Side-chain swaps in a nanobody against a Nitrospirota protein

The target is a reverse transcriptase-like protein from a Nitrospirota bacterium.

Target sequence: MSKNLLIYASGWENRAGKAIVKIRIKDEDNLRLLRYINETIDAKDRMEAEYEAFIHGLFNAYTLQAERVRFIFDNKEVVDLFNSKRIKNKLLKPMQDQVKKLIMGFKEVKVEYLEPIQEEVALAG

Starting nanobody, numbered sequentially like the target and not by an antibody scheme: QVQLVESGGGLVQAGGSLRLSCAASGSTSSIIAMGWYRQAPGKQRELVAAILYTGLTYYADSVKGRFTLSRDNAKNTVYLQMNSLKPEDTAVYYCNVLADGWYWGQGTQVTVSS

Structure prediction before any mutation:
């Protein structure tokens, strides 16, 4: 079992007050897919959905006994909020607190943004 | 703080079944995950099954298809249905809750005779 994980995580709200959480967990050394999570959950907005994805990813990393985790989000706001350590609002604060507690179980947690570069390529001509 | 009460362990013949239960009380609104670990003599404690507050479940490969985890949210209780038990399932089973930290029950012995 690799102790270093690469986790692609995203959450987005759908119209029924539900959100979809998608998480791909890979071994960082060989990029082999270890787990895939695709869940429908209750969430009010995209930031709650993104933080649910974050929490689900951290939970799964713990069950894989990971030591170091690199999260890749396709939402820059999540990355900025995590790195700034600011409290977004009182509804998100409990989730931010849960993340803070979960990350203490790892030697390192990095959170990075992945820009959607394929939109740029569409005009290459 | 969270308190955990486990029950349901015992001695059973190989091929048999047991159902473990774990009831959580106290500051239960902070619970984000519940589950079961086990530890056999001379071995490290290992995760058997867990459920996140959203319903997402995890099972160790060694128990998939044989063990079923379920949750009663109204009672903050999880159940582990253990079917087709094998001697290698013999262990002390610990209820575990993730909240503002990790909370552990006292453990319940499961012994599977061949």
């Amino acid at each position: 079992m690799s102790k270093n994980l690469l986790i692609y995580a995203s959450g987005w709200e759908n119209r029924a007050g539900k959100a979809i959480v998608k998480i791909r967990i890979k071994d960082e050394d060989n990029l082999r897919l270890l787990r895939y999570i695709n869940e429908t959950i209750d969430a009010k907005d995209r930031m709650e959905a993104e933080y649910e994805a974050f929490i689900h990813g951290l939970f799964n990393a713990y069950t894989l006994q990971a030591e170091r985790v690199r999260f890749i989000f396709d939402n820059k706001e999540v990355v900025d909020l995590f790195n700034s350590k600011r409290i977004k609002n009182k509804l998100l604060k409990p989730m931010q607190d849960q993340v803070k507690k979960l990350i203490m179980g790892f030697k390192e947690v990095k959170v990075e943004y992945l820009e959607p570069i394929q939109e740029e390529v569409a005009l290459a001509g | 703080q969270v308190q955990l009460v486990e029950s349901g362990g015992g001695l059973v013949q190989a091929g048999g079944s047991l159902r473990l239960s774990c009831a959580a009380s106290g500051s239960t609104s902070s619970i984000i995950a519940m589950g079961w670990y086990r530890q056999a003599p001379g071995k490290q404690r290992e995760l058997v099954a867990a459920i996140l507050y959203t319903g997402l479940t995890y099972y160790a490969d060694s128990v998939k298809g044989r063990f079923t985890l379920s949750r009663d949210n109204a009672k903050n209780t999880v159940y582990l249905q253990m079917n087709s038990l094998k001697p290698e399932d013999t262990a002390v089973y610990y209820c575990n809750v993730l909240a503002d930290g990790w909370y552990w029950g006292q453990g319940t012995q499961v012994t599977v005779s061949s």

All structures and binding effects here are computed predictions, and none was measured in a laboratory.

Is the binder swap A50->H predicted to strengthen or weaken binding? It is predicted to weaken it, so the starting design remains the template, the design on which each step builds. A50, in CDR2, rests against the target's F59. The variant cannot be placed reliably, but a bulky, polar histidine may not fit where a methyl group does.

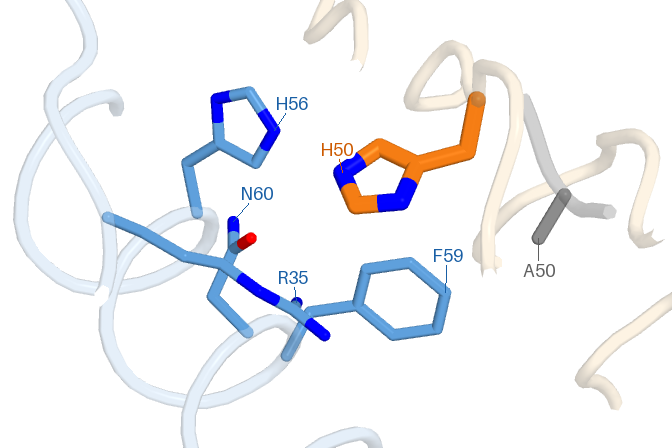
A50->H near the target's H56, F59 and N60, with the old side chain gray, the new one orange and target residues blue. In every panel, a dashed line is a polar contact in that particular model; some don't hold up in repeat predictions, and the text doesn't count them.

What do T54->L and D100->W together do to affinity? They are predicted to lower it, and both are dropped. T54 in CDR2 hydrogen-bonds to the target's H56, which leucine's side chain cannot do, while D100 in CDR3 lies against the target's K101, whose charge it complements. Either loss could matter, but no dependable pose emerges.

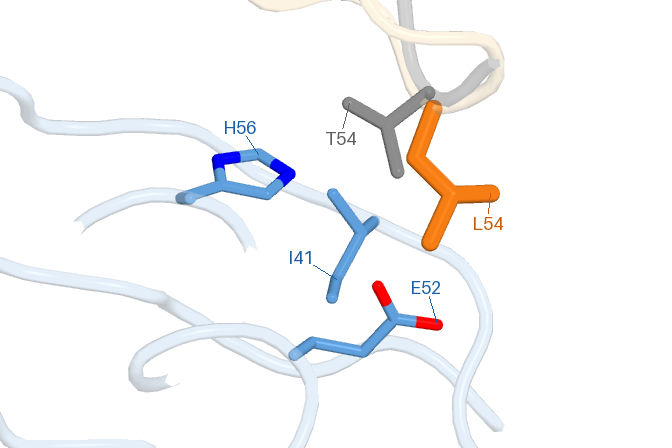
T54->L, laid onto the earlier pose, near the target's I41, E52 and H56.

How does the I32->Y variant bind compared with the template? It is modelled to bind more tightly and becomes the template. In CDR1, I32 touches the target's Q98, whereas tyrosine lies against the target's K101 and L102, plausibly because a broad ring suits their hydrocarbon surfaces. The binder shifts, and its Y53 loses a hydrogen bond to the target's E52.

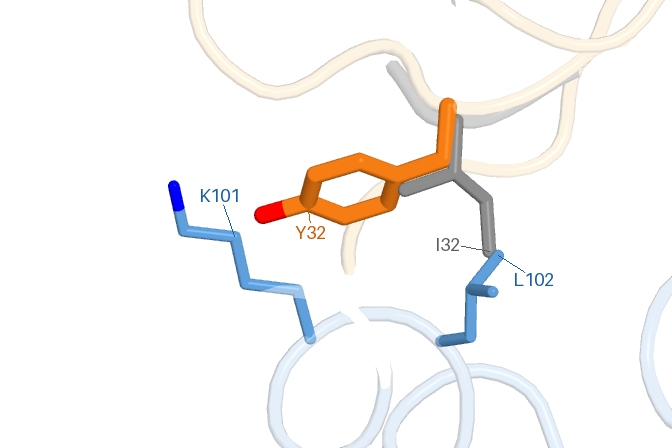
I32->Y beside the target's K101 and L102, with the old binder laid onto the new pose.

On a budget that covers only improvements, does A50->P with L56->Y and Y58->K qualify? It doesn't; predicted binding falls sharply. All three CDR2 residues touch the target's F59 in the template, and Y58 also hydrogen-bonds to the target's R35. Lysine might repel that arginine and proline might distort the backbone, but with no trustworthy pose the cause stays open.

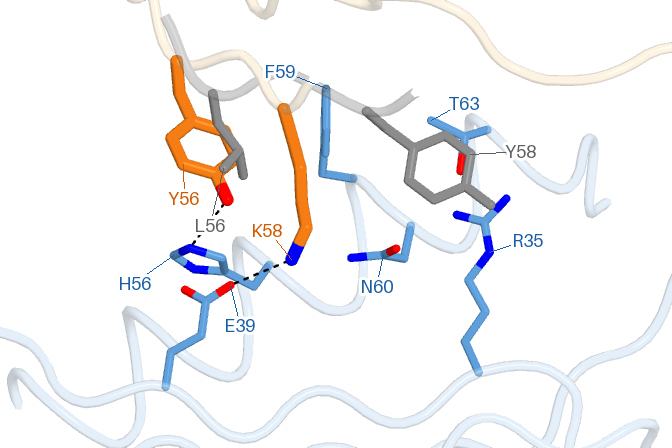
Y58->K and L56->Y near the target's R35, E39, H56, F59 and T63.

Is the variant with A33->V and L98->F predicted to be the better binder? Yes, by a wide margin, and it takes over as the template. Valine in CDR1 keeps alanine's contact with the target's Y62. In CDR3, L98 meets the target's Y62 and G105, while phenylalanine lies against its K101, M104 and G105. Larger nonpolar side chains probably fill the interface better, though this step cannot divide the credit.

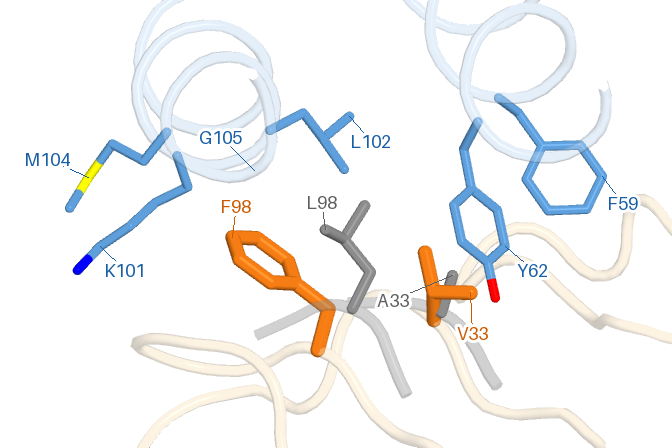
L98->F and A33->V near the target's Y62, K101, M104 and G105.

Could you say whether the binder attaches better after Y53->H, T57->V and W102->D? No, it is predicted to attach far less well, and the template stays. In CDR2, Y53 hydrogen-bonds to the target's Q98, and T57 only grazes the target's F59. W102 in CDR3 covers the target's Y62 and G105 and hydrogen-bonds to the latter's backbone. A small, charged aspartate seems a poor substitute there, but the variant's placement is too uncertain to tell.

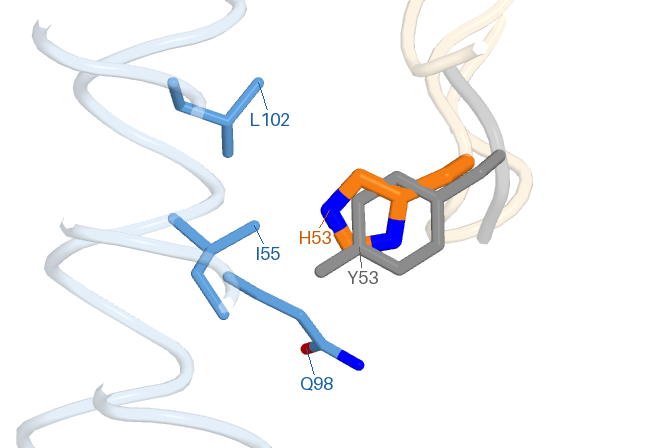
Y53->H, laid onto the earlier pose, near the target's I55, Q98 and L102.

Are T57->N, Y58->S and W102->L together predicted to strengthen or weaken binding? The prediction is weaker binding, so none is kept. Asparagine, like threonine, hardly reaches the target's F59. Serine hydrogen-bonds to the target's R35 but gives up tyrosine's contact with the target's T63. Leucine holds the target's Y62 while losing its G105. Removing two large rings may cost more than new hydrogen bonds repay.

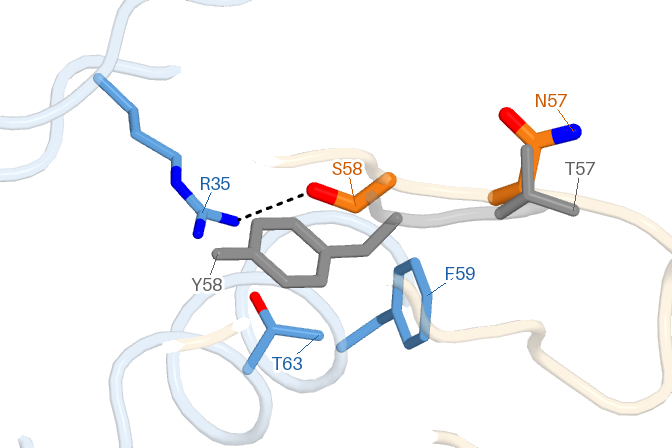
Y58->S and T57->N near the target's R35, F59 and T63.

What do V33->I, T54->S and L56->F do to affinity? They raise it in the model, and this variant becomes the template. The binder settles differently, with position 33 moving from the target's Y62 to its F59. Position 56 trades the target's F59 for its E39 while keeping its H56. S54 just brushes the target's E52, where threonine no longer had a stable partner. The binder's Y32 also gains a hydrogen bond to the target's K101. Better nonpolar fit may contribute, but no swap is isolated.

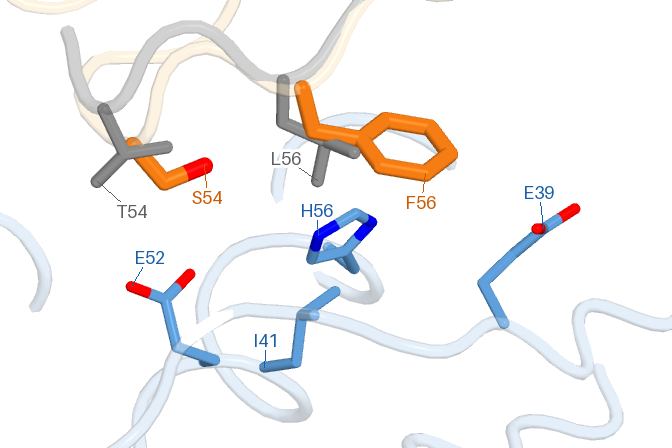
L56->F and T54->S near the target's E39, E52 and H56, with the old binder laid onto the new pose.

How does the variant with N96->H and F98->N compare with the template? It is expected to bind more weakly and is set aside. Histidine preserves N96's hydrogen bond from CDR3 to the target's Y62. F98 now lies against the target's K101 and L102; asparagine keeps the leucine contact but hydrogen-bonds to the lysine's backbone instead of lying along it. Lost nonpolar surface is a plausible cause, although the pose also moves.

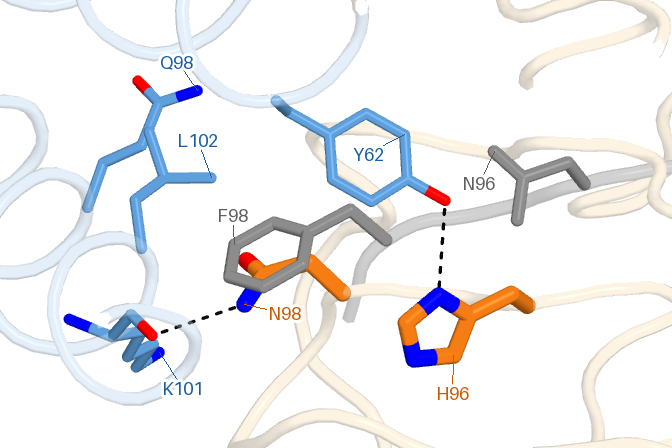
F98->N and N96->H near the target's Y62, K101 and L102.

If only gains are worth paying for, does F98->G qualify? It doesn't; computed binding drops steeply. Glycine makes no lasting contact where the ring covered the target's K101 and L102. The binder shifts, and its Y32 and Y58 lose hydrogen bonds to the target's K101 and H56, respectively. This lone swap suggests that the ring helps anchor the whole arrangement.

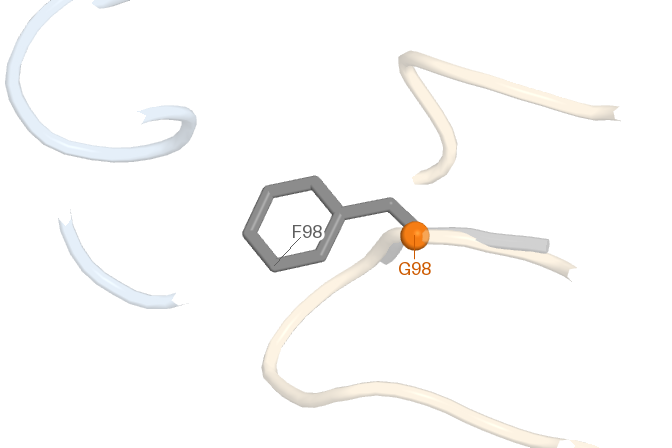
F98->G, with the old binder laid onto the new pose and no target residue close enough to draw.

Is the variant with I33->L and F98->L predicted to bind better? No, far worse, and the template is unchanged. L33 keeps the target's F59 and adds its Y62, while L98 touches the same target residues as phenylalanine, K101 and L102. These contacts do not explain the loss. Shape may matter, since the pose moves and the binder's L47, L52 and F56 each give up a contact.

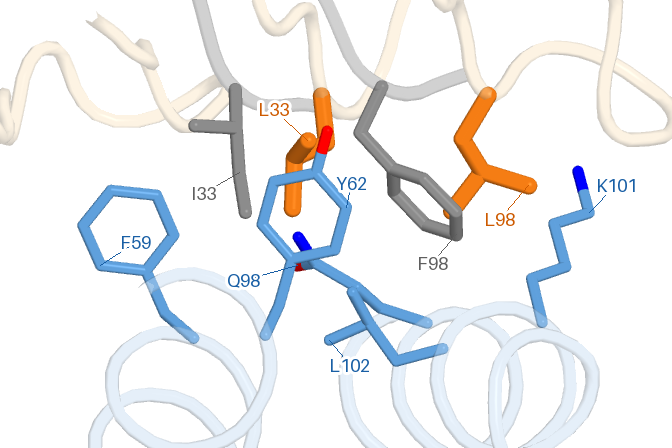
I33->L and F98->L near the target's F59, Y62, K101 and L102.

Would you say the binder attaches better after W102->L alone? No, it is predicted to attach much less well, so tryptophan stays. In this template its double ring spans the target's F59, Y62 and L102. Leucine reaches only the tyrosine, and the binder shifts. Being hydrophobic is apparently not enough, as this patch seems to need a broad side chain.

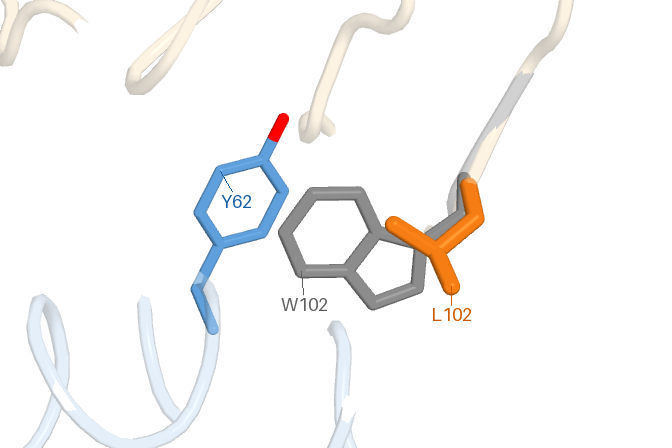
W102->L beside the target's Y62, with the old binder laid onto the new pose.

Is Y58->I predicted to strengthen or weaken binding? It is predicted to weaken it greatly and is not kept. Y58 now lies against the target's H56, F59 and N60, hydrogen-bonding to the histidine and the asparagine. Isoleucine still touches the first two but makes neither hydrogen bond. It lacks both the flat ring and the hydroxyl, and either could matter.

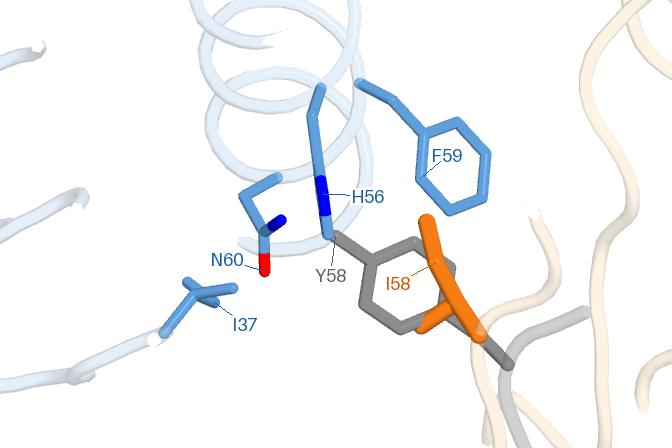
Y58->I near the target's H56, F59 and N60.

What do Y32->R, S54->K and Y58->F do to affinity? They lower the predicted affinity severely, and all are discarded. R32 leaves the target's K101 for a salt bridge with its E52, and K54 forms another with the target's E48. In the shifted pose, F58 rests on the target's R35, away from its H56, F59 and N60. Exposed salt bridges often gain little over contact with water, and these may not repay what the tyrosines provided.

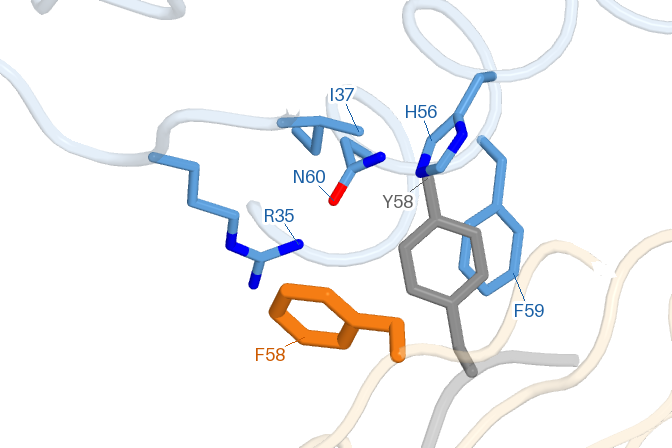
Y58->F near the target's R35, H56, F59 and N60.

How does the L52->E variant bind relative to the template? It is modelled to bind far more weakly, so leucine remains. The binder's L52, in CDR2, nestles against the target's H56 and F59. Glutamate keeps the phenylalanine contact and hydrogen-bonds to the target's Q98, but the binder moves, and its Y32 and Y58 lose hydrogen bonds. Placing a charge against this nonpolar surface is probably costly.

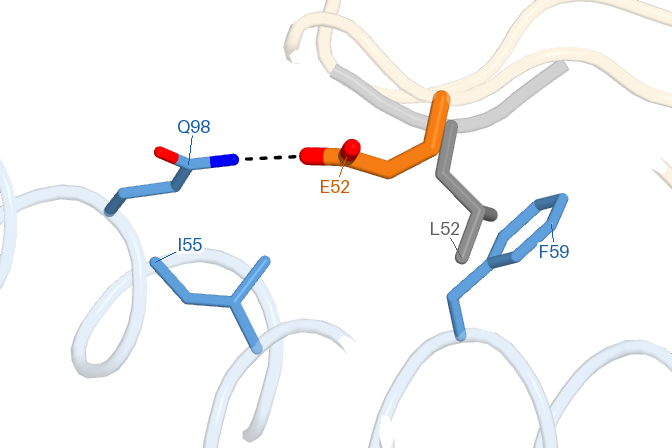
L52->E near the target's I55, F59 and Q98, with the old binder laid onto the new pose.

With funds only for improvements, does Y58->F by itself qualify? It doesn't; predicted binding goes down, though less than with isoleucine. The ring stays against the target's H56 and F59, but the hydrogen bonds to its H56 and N60 vanish, as does the one from the binder's Y32 to the target's K101. Ring and hydroxyl therefore both appear to contribute.

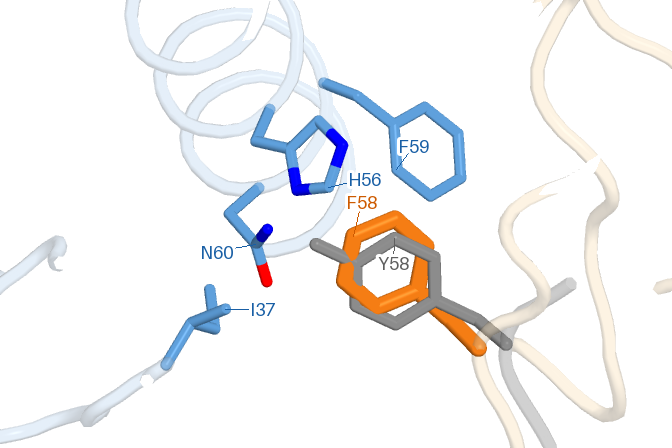
Y58->F near the target's I37, H56, F59 and N60.

Which design is best overall? It is the template carrying I32->Y, A33->I (by way of valine), T54->S, L56->F and L98->F. It is predicted to bind far better than the start, and its interface is modelled with confidence.

Final sequence: QVQLVESGGGLVQAGGSLRLSCAASGSTSSIYIMGWYRQAPGKQRELVAAILYSGFTYYADSVKGRFTLSRDNAKNTVYLQMNSLKPEDTAVYYCNVFADGWYWGQGTQVTVSS

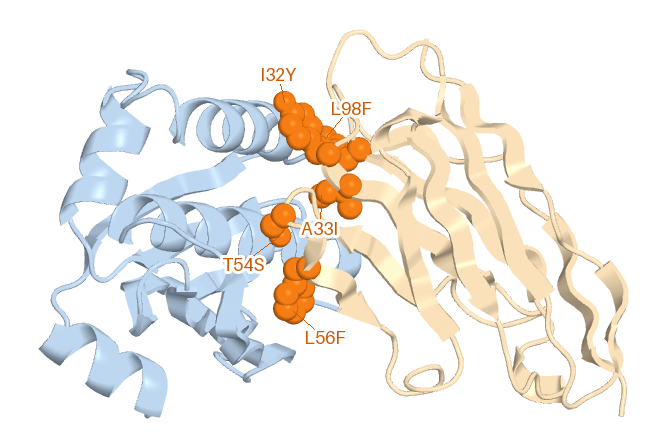
The final complex, with the target pale blue, the binder pale orange and side chains that differ from the start as orange spheres.

What does this target want from a binder? The predictions favor nonpolar and aromatic cover over two helical stretches, the target's H56, F59, N60 and Y62, and its Q98, K101 and L102. The clearest preferences are the binder's uncharged L52, its Y58 with both ring and hydroxyl, its bulky F98 and its broad W102. A tyrosine at binder position 32 suits the target's K101, and a small A50 suits its F59. The binder's I33 and F56 arrived with other swaps, so their individual value is less certain. Its framework L47 touches the target's F59, and its N96 hydrogen-bonds to the target's Y62.

The predictions disfavor shrinking the rings at binder positions 58, 98 and 102, putting histidine at 50 or glutamate at 52, and giving up close aromatic contacts for salt bridges.